Editing an antibody against a DUF3630 domain-containing protein

Our target is a DUF3630 domain-containing protein from the Rhizobium/Agrobacterium group.

Target sequence: MTFSISKHDGRTHSLEFDETELPALREFLHSHFKEIDIQEHVIHDDVVIAGTRLLFYYEWDPCLISMDEEGGHLLDFIFTRLSAGET

Starting antibody Fv, with each chain numbered sequentially: VH: QVQLVQSGAEVKKPGSSVKVSCKASGGSFSEYGISWVRQAPGQGLEWMGGIIIIIDLANYAQKFQGRVTITADESTSTAYMELSSLRSEDTAVYYCARAPDGIRFNNAFGIWGQGTMVTVSS VL: DIQMTQSPSTLSASVGDRVTITCRASQSVNNYLAWYQQKPGKAPKLLIYKASTLHSGVPSRFSGSGSGTEFTLTISSLQPDDFATYYCQQLKGFRATFGGGTKVEIK

The two are predicted to dock like this:
Amino acid sequence: MTFSISKHDGRTHSLEFDETELPALREFLHSHFKEIDIQEHVIHDDVVIAGTRLLFYYEWDPCLISMDEEGGHLLDFIFTRLSAGET
Amino acid sequence: QVQLVQSGAEVKKPGSSVKVSCKASGGSFSEYGISWVRQAPGQGLEWMGGIIIIIDLANYAQKFQGRVTITADESTSTAYMELSSLRSEDTAVYYCARAPDGIRFNNAFGIWGQGTMVTVSS
Amino acid sequence: DIQMTQSPSTLSASVGDRVTITCRASQSVNNYLAWYQQKPGKAPKLLIYKASTLHSGVPSRFSGSGSGTEFTLTISSLQPDDFATYYCQQLKGFRATFGGGTKVEIK
């Protein structure tokens, strides 16, 4: 498991991972959250998890990027659970 | 097809600043990040930094941290790179660049501006 | 910043030669590696992205290989249009670094 989290400013966190980690991340999210909605775009996707909007961004390393403080907390929570051995 | 059109050549004195513009035309702007790359005469390519426009997040090469500022204006589809405290070794061609249209998982620079020559001399 | 070491710095070759250029990264960049061609007075052109994927419109004599820390650009049969300078570039982690370049010259 090779996830990392970066805190770029007070609202923008990014949960970063290799493309090969996508299936594991997808499985983790669906096991921990009931409502996940994805709207695809060209090089990023709008992802709503439990009512919180994130971006799934592809131009650089694949990552989930928060757009507000609530999203930042959500990504911190996800990272913490992934780091605790959830796979 | 998107084109990146840069502002014209500049001659600057040491200690001043320069701001180069990069306007996207004929295609999307905010969905793609913009990077800035420079090349001194007879030298290699040097990545200076870039910006993820949709979240207004800039990132810089360590060498330029504190001297460079990269911004974008969505209303004019224009990115900017400002380099301060200019020295003679900052004489270079400055390029903006981004990923090609419509390809997911492609973070390489398939689209380049024409380049802006910045000359720093007394 | 991740350092990219490109070799050789200069390479003399004849039309028809097989040309190999290498890049080494100071740490793993997975497959986030691109190759560019540049001719004097022109902006670089993208050749290869994700280490081995040929960009649209690039001749099939160009190929890329490698992953992690070691990468190779190969031109299977050098053509007159291929005399140029070639750069590798890592693109991992919202940062990029170019190699020092390889000038391919006529022998």
């Amino acid at each position: 498991m090779t996830f990392s989290i970066s805190k770029h400013d007070g609202r923008t966190h990014s949960l970063e991972f290799d493309e090969t980690e996508l299936p594991a991340l997808r499985e983790f999210l669906h096991s921990h959250f009931k409502e996940i909605d994805i709207q695809e775009h060209v090089i990023h996707d709008d992802v709503v998890i439990a009512g919180t909007r994130l971006l799934f961004y592809y131009e650089w390393d694949p990552c989930l990027i928060s757009m507000d403080e609530e999203g930042g907390h959500l990504l911190d929570f996800i990272f913490t659970r992934l780091s605790a051995g959830e796979t | 097809q998107v084109q990146l059109v840069q502002s014209g050549a500049e001659v600057k004195k040491p200690g001043s600043s320069v701001k180069v513009s990069c306007k996207a035309s004929g295609g999307s702007f905010s969905e793609y990040g913009i990077s800035w790359v420079r090349q001194a005469p007879g030298q290699g390519l040097e990545w200076m930094g870039g910006i993820i426009i949709i979240i207004d997040l800039a990132n810089y090469a360590q060498k330029f941290q504190g001297r460079v500022t990269i911004t974008a204006d969505e209303s004019t589809s224009t990115a900017y790179m400002e380099l301060s405290s200019l020295r003679s070794e900052d004489t270079a061609v400055y390029y903006c660049a981004r990923a090609p249209d419509g390809i997911r998982f492609n973070n390489a620079f398939g689209i380049w501006g024409q380049g802006t020559m910045v000359t720093v001399s007394s | 910043d991740i350092q990219m070491t490109q070799s050789p710095s200069t390479l003399s070759a004849s039309v028809g030669d097989r040309v190999t250029i290498t890049c080494r990264a100071s740490q793993s960049v997975n497959n986030y590696l691109a190759w560019y061609q540049q001719k004097p007075g022109k902006a670089p052109k993208l050749l290869i992205y994700k280490a081995s994927t040929l960009h649209s419109g690039v001749p099939s004599r160009f190929s890329g290989s490698g992953s992690g820390t070691e990468f190779t650009l190969t031109i299977s049969s050098l053509q007159p249009d291929d005399f140029a300078t070639y750069y590798c570039q890592q693109l991992k982690g919202f940062r990029a670094t170019f190699g020092g370049g390889t000038k391919v010259e006529i022998k």

Everything we say about structure and binding comes from computational prediction, not from measurement.

We begin with H: glutamate 31 to tryptophan. H: and L: mark the antibody's heavy and light chains, and residues without a prefix are the target's. H:Glu31, in CDR-H1, rests against Val42. In the prediction, this edit seems to hurt binding badly. No reliable pose emerges, so we can only suspect that the indole is too bulky here.

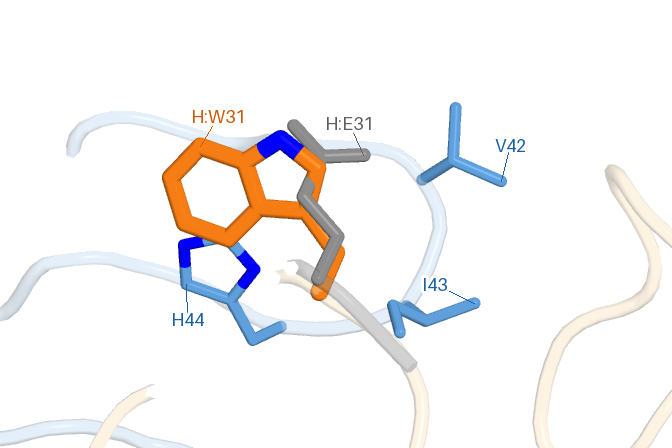
H: glutamate 31 to tryptophan near Val42, Ile43 and His44, with the old side chain gray, the new one orange and the target blue. Here and below, any dashes link polar atoms that lie close in one sampled model; the text counts only contacts that most of the models share.

Next is L: lysine 92 to asparagine, in CDR-L3, where the lysine just grazes Asp61. Our calculations indicate that this disfavors complex formation. The asparagine lies against Trp60, but the pose shifts, and H:Gly33 loses its backbone hydrogen bond to Glu59. That rearrangement may cost more than the new contacts return.

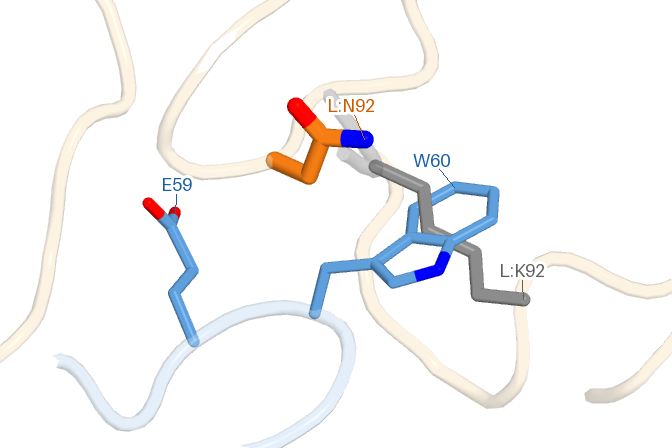
L: lysine 92 to asparagine near Glu59 and Trp60, with the old binder laid onto the new pose.

Now we combine H: tyrosine 32 to glutamate with H: phenylalanine 105 to tryptophan. The tyrosine leans on Ile43, and the phenylalanine, in CDR-H3, meets Glu19, Leu22, Tyr58 and Pro62. With these edits, the binder is expected to bind far less tightly. There is no trustworthy pose to inspect. The added negative charge, the larger ring or both could be responsible.

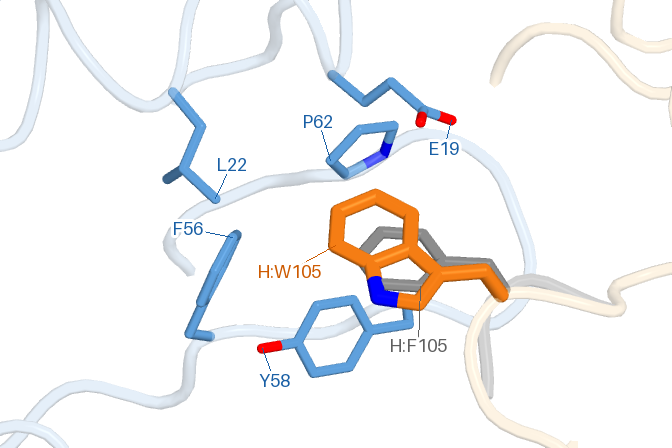
H: phenylalanine 105 to tryptophan, with Glu19, Leu22, Tyr58 and Pro62.

Take L: leucine 91 to lysine, a CDR-L3 position that packs against Trp60. Computationally, this seems to help binding, and the mutant becomes the current lead. Lysine keeps the Trp60 contact, while H:Glu31 gains a hydrogen bond to His44. A long aliphatic stem can cover an indole much as leucine does, and the positive tip probably suits a loop carrying Glu59 and Asp61.

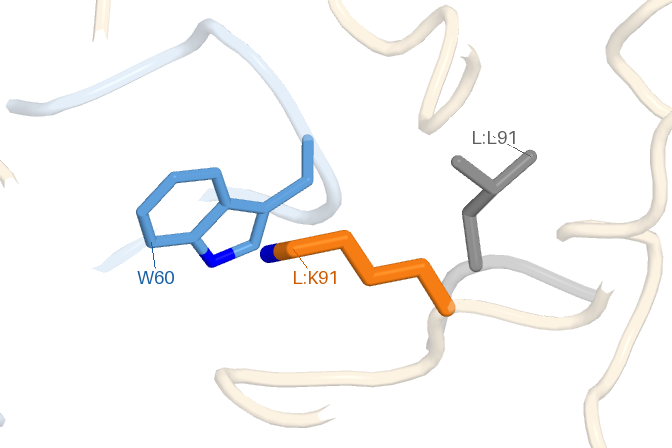
L: leucine 91 to lysine, beside Trp60.

In CDR-H2 we try H: isoleucine 55 to valine, where the isoleucine sits on Ile65. The calculations indicate that this favors complex formation, so it joins the current lead. Valine keeps Ile65, adds Met67 and makes a backbone hydrogen bond to Arg11, although H:Glu31 lets go of His44. Perhaps the shorter side chain lets the loop settle closer.

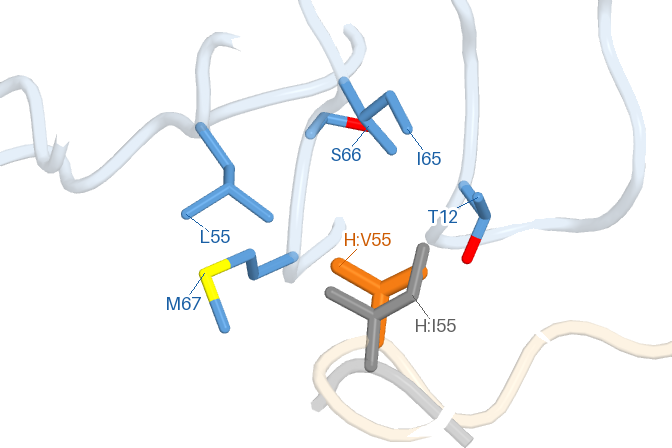
H: isoleucine 55 to valine, with Thr12, Leu55, Ile65 and Met67.

Over in CDR-L1 comes L: asparagine 30 to arginine. The asparagine only brushes Asp18. With this edit, the binder is expected to bind about as tightly, and we leave it behind. Arginine does form a salt bridge with Asp18, but at the rim of an interface such a pair may barely repay the cost of shedding water.

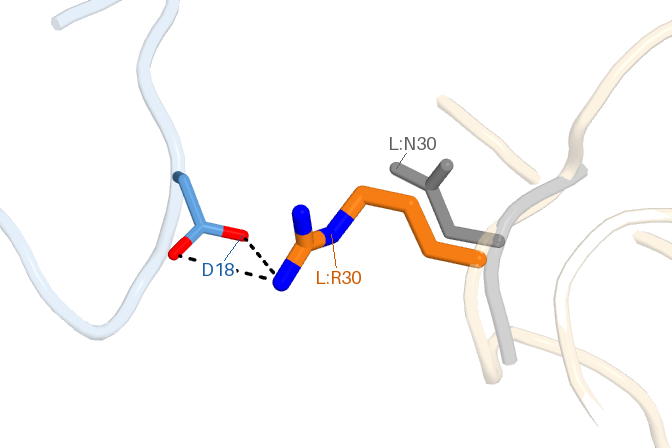
L: asparagine 30 to arginine, beside Asp18.

Back in CDR-H2, we have H: leucine 57 to tyrosine, with the leucine lying against His8 and Thr12. In the model, this seems not to matter for binding, and the current lead stays. Tyrosine touches the same residues, which suggests room for a ring but little for it to gain.

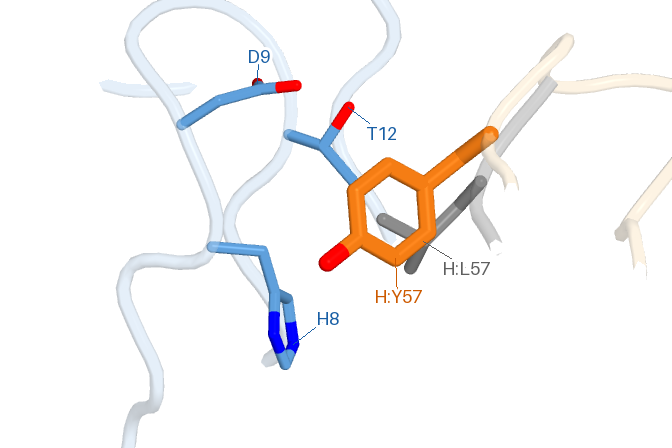
H: leucine 57 to tyrosine, with His8, Asp9 and Thr12.

Consider H: tyrosine 32 to lysine. In the current lead, this tyrosine touches Ile43 and Glu59. Our calculations indicate that the edit disfavors complex formation. Lysine reaches both residues, yet makes no salt bridge with Glu59, and the contacts of L:Lys91 with Trp60 and L:Gly93 with Asp61 disappear. A flexible chain may support this arrangement less well than a flat ring.

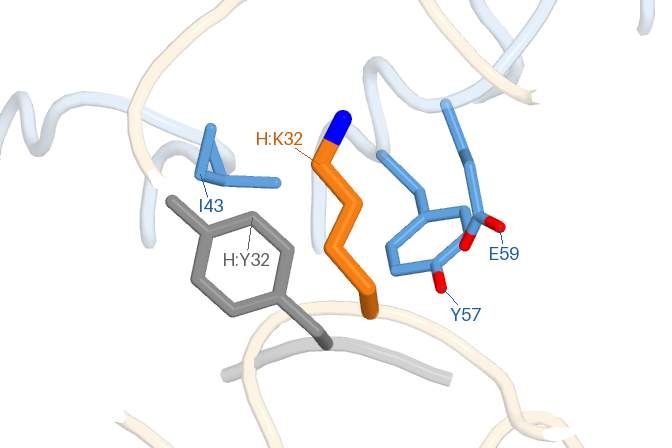
H: tyrosine 32 to lysine, with Ile43, Tyr57 and Glu59.

At the base of CDR-H3 is H: alanine 99 to tyrosine, where the alanine nestles against Glu59. With this edit, the binder is expected to bind much less tightly. Tyrosine still touches Glu59, but backbone hydrogen bonds from H:Gly33 to Tyr57 and from L:Gly93 to Asp61 are lost. The ring probably displaces the target's loop from its seat.

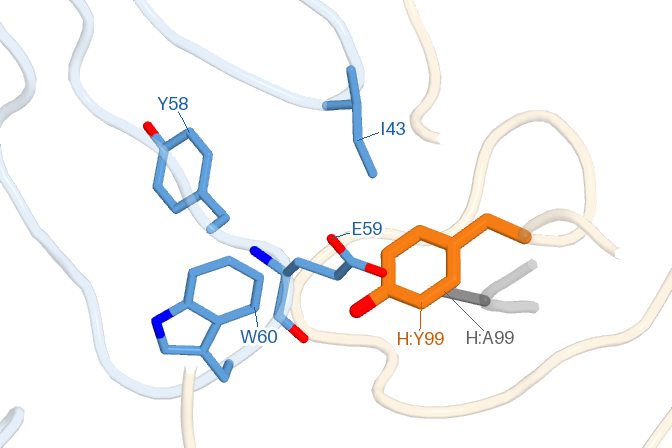
H: alanine 99 to tyrosine, with Ile43, Tyr58, Glu59 and Trp60.

Here we pair H: asparagine 106 to proline with L: asparagine 30 to arginine. H:Asn106 bonds backbone to backbone with Glu59, and L:Asn30 skims Asp18. The prediction is that the pair hurts binding. The arginine again finds Asp18, while proline merely rests on Glu59. Since the arginine alone was neutral, suspicion falls on proline, which stiffens the loop and has no amide hydrogen to donate.

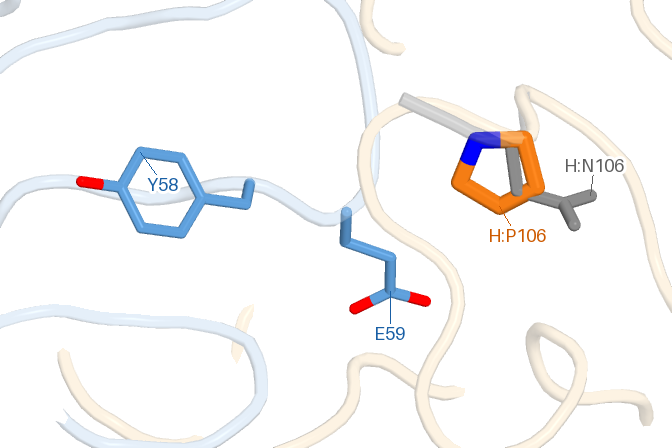
H: asparagine 106 to proline, with Tyr58 and Glu59.

Returning to CDR-H1, we try H: glycine 33 to phenylalanine. The glycine's backbone hydrogen bonds to Tyr57 and Glu59. By our calculations, this disfavors complex formation. The new ring reaches Trp60 and L:Lys92 gains a salt bridge with Asp61, but the glycine's bonds are gone. Having no side chain is probably what allows so close an approach.

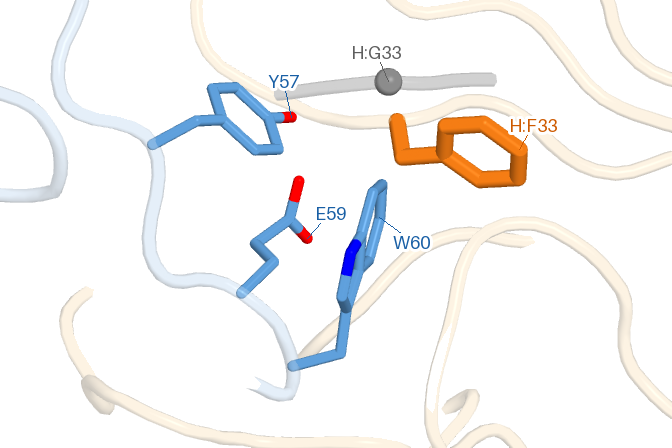
H: glycine 33 to phenylalanine, with Tyr57, Glu59 and Trp60.

Then comes H: isoleucine 54 to tyrosine, in CDR-H2, where the isoleucine packs against His44 and Leu55. This mutant is expected to bind far less tightly. Tyrosine keeps those neighbors and adds a hydrogen bond to Asp46, but H:Val55 comes off Ile65, and the light chain loses contacts with His8 and Asp61. The longer side chain may prop the surfaces apart.

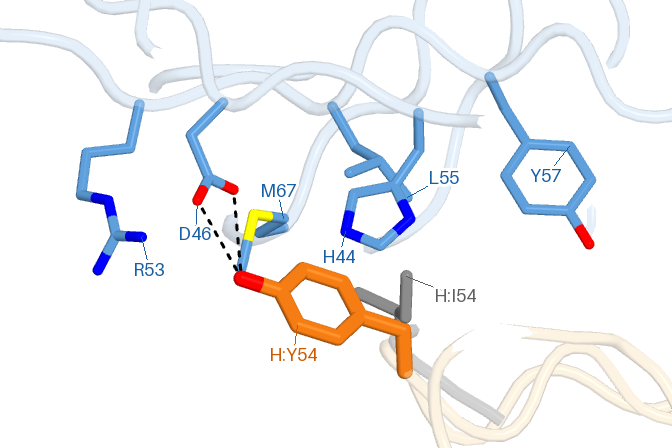
H: isoleucine 54 to tyrosine, with His44, Asp46, Leu55 and Tyr57.

Now take H: arginine 104 to tryptophan together with H: phenylalanine 105 to leucine. The arginine forms a salt bridge with Asp45 and hydrogen bonds to the backbone of His41 and Val42, while the phenylalanine contacts Glu19, Tyr58 and Pro62. In the model, this pair seems to hurt binding severely. Tryptophan lies on Ile43 and Tyr58 without any of those polar bonds. Leucine keeps Glu19 and the backbone bond to Tyr58, but its side chain leaves Tyr58 and Pro62. Losing the arginine's network is a plausible cause, though we cannot separate the edits.

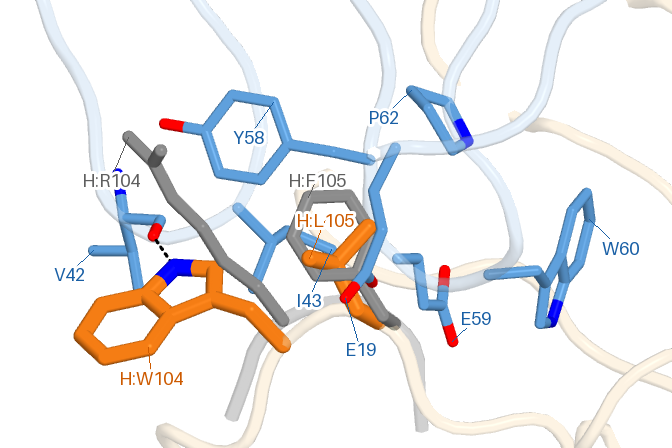
H: arginine 104 to tryptophan and H: phenylalanine 105 to leucine, with Glu19, Val42, Ile43, Tyr58 and Pro62.

We revisit CDR-L3 with L: lysine 91 to glutamate, the lysine being packed against Trp60. Our calculations indicate that this disfavors complex formation. Glutamate makes only glancing contact with Trp60 and Asp61. Leucine and lysine both cover the indole, and lysine does better than either alternative, so packing and positive charge probably each contribute.

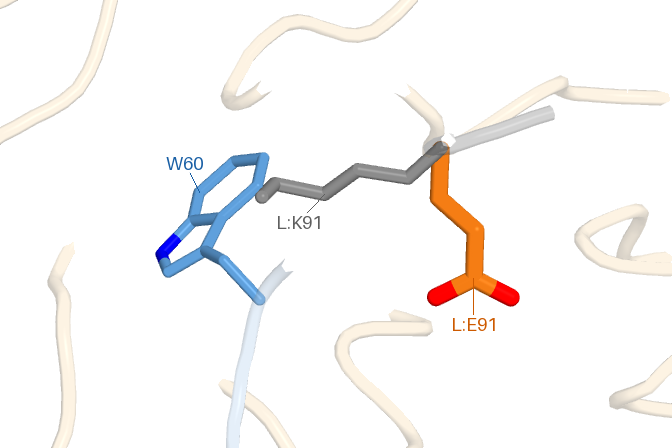
L: lysine 91 to glutamate, beside Trp60.

The next mutant carries H: asparagine 107 to alanine and L: lysine 92 to valine. By now the asparagine only grazes Glu59 and Trp60, and the lysine only grazes Asp61. With these edits, the binder is expected to bind more tightly, and both enter the current lead. Neither new side chain touches much. However, the framework residue H:Trp47 now meets Trp60, H:Ile54 regains Tyr57, and H:Asn106 bonds backbone to backbone with Tyr58, while a few other contacts lapse. Smaller side chains may let the target's loop sit deeper, but we cannot credit either edit alone.

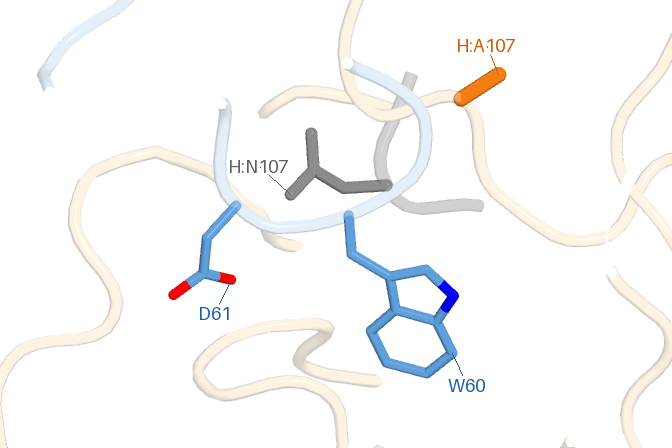
H: asparagine 107 to alanine, with Trp60 and Asp61.

At the same heavy-chain position, we try H: alanine 107 to aspartate, where the alanine lightly touches Glu59. The prediction is that this hurts binding greatly. Aspartate presses against Glu59 and Trp60, bringing like charges together, while H:Gly33 loses Glu59 and H:Trp47 loses Trp60. Repulsion is the likely reason, since the similarly sized but neutral asparagine was accommodated earlier.

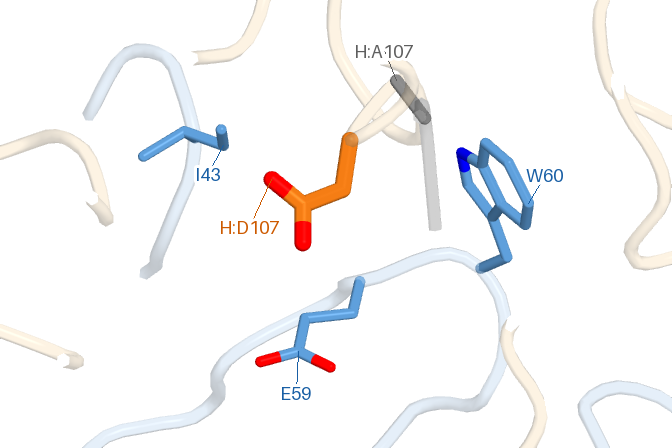
H: alanine 107 to aspartate, with Ile43, Glu59 and Trp60.

Now we combine H: tyrosine 32 to histidine with H: phenylalanine 105 to tyrosine. H:Tyr32 rests on Ile43, and H:Phe105 on Glu19 and Tyr58. Our calculations indicate that the pair is roughly neutral toward complex formation, so the current lead stands. The new rings keep those contacts, and histidine also reaches Glu59. Similar rings seem acceptable at both sites, though opposing effects could be cancelling.

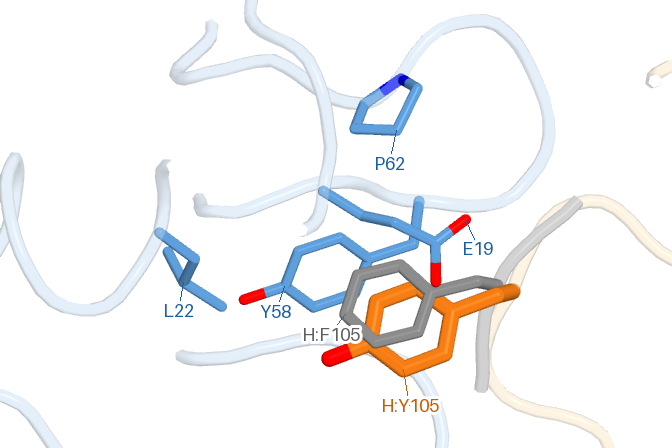
H: phenylalanine 105 to tyrosine, with Glu19, Leu22, Tyr58 and Pro62.

Consider also H: phenylalanine 105 to alanine, which removes the ring lying against Glu19 and Tyr58. With this edit, the binder is expected to bind less tightly. Alanine scarcely reaches Tyr58 and Glu59, and the pose shifts, taking H:Trp47 and H:Ile52 off Trp60 and breaking the bond from H:Gly33 to Glu59. The ring apparently helps hold the whole antibody in register.

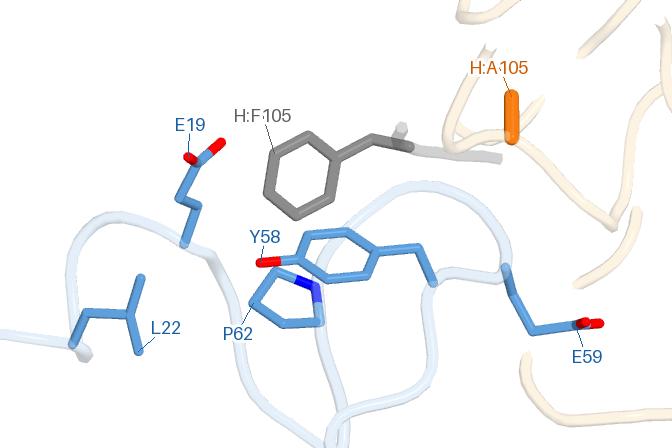
H: phenylalanine 105 to alanine, with Glu19, Leu22, Tyr58, Glu59 and Pro62.

The best design overall therefore carries L: leucine 91 to lysine, H: isoleucine 55 to valine, H: asparagine 107 to alanine and L: lysine 92 to valine. It is predicted to bind far better than the starting antibody, and its interface is modelled with confidence.

Final sequence: VH: QVQLVQSGAEVKKPGSSVKVSCKASGGSFSEYGISWVRQAPGQGLEWMGGIIIIVDLANYAQKFQGRVTITADESTSTAYMELSSLRSEDTAVYYCARAPDGIRFNAAFGIWGQGTMVTVSS VL: DIQMTQSPSTLSASVGDRVTITCRASQSVNNYLAWYQQKPGKAPKLLIYKASTLHSGVPSRFSGSGSGTEFTLTISSLQPDDFATYYCQQKVGFRATFGGGTKVEIK

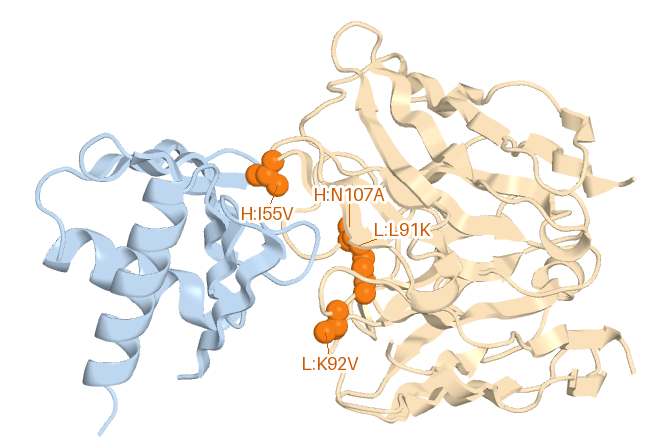
The whole final complex, with the target pale blue, the binder pale orange and the side chains that differ from the start as orange spheres.

So what does this target want? The predictions favor a close fit around its loop from Tyr58 to Asp61. Trp60 is enclosed by H:Trp47, H:Ile52, L:Lys91, L:Phe94 and L:Ala96, and the backbones of H:Gly33, H:Asn106 and L:Gly93 hydrogen bond to the loop. Around it, the models prefer glycine at H:33, alanine at H:99 and lysine at L:91, whose tip can now bond to the backbone of Glu59. Alanine at H:107 and valine at L:92 are favored as a pair.

On one flank, the predictions support keeping H:Arg104 for Asp45 and the backbone of His41 and Val42, with a phenylalanine or similar ring at H:105 against Tyr58 and a ring at H:32 against Ile43. On the other, they favor compact aliphatic side chains, isoleucine at H:54 and valine at H:55, over Leu55, Ile65 and Met67.

They argue against negative charge at L:91 or H:107, large rings at H:31, H:33, H:54 or H:99, asparagine at L:92 and probably proline at H:106. An extra salt bridge from L:30 or a larger ring at H:57 offers little. Above all, the predictions favor side chains that leave the target's acidic loop snugly seated, with its hydrogen bonds to the antibody's backbone in place.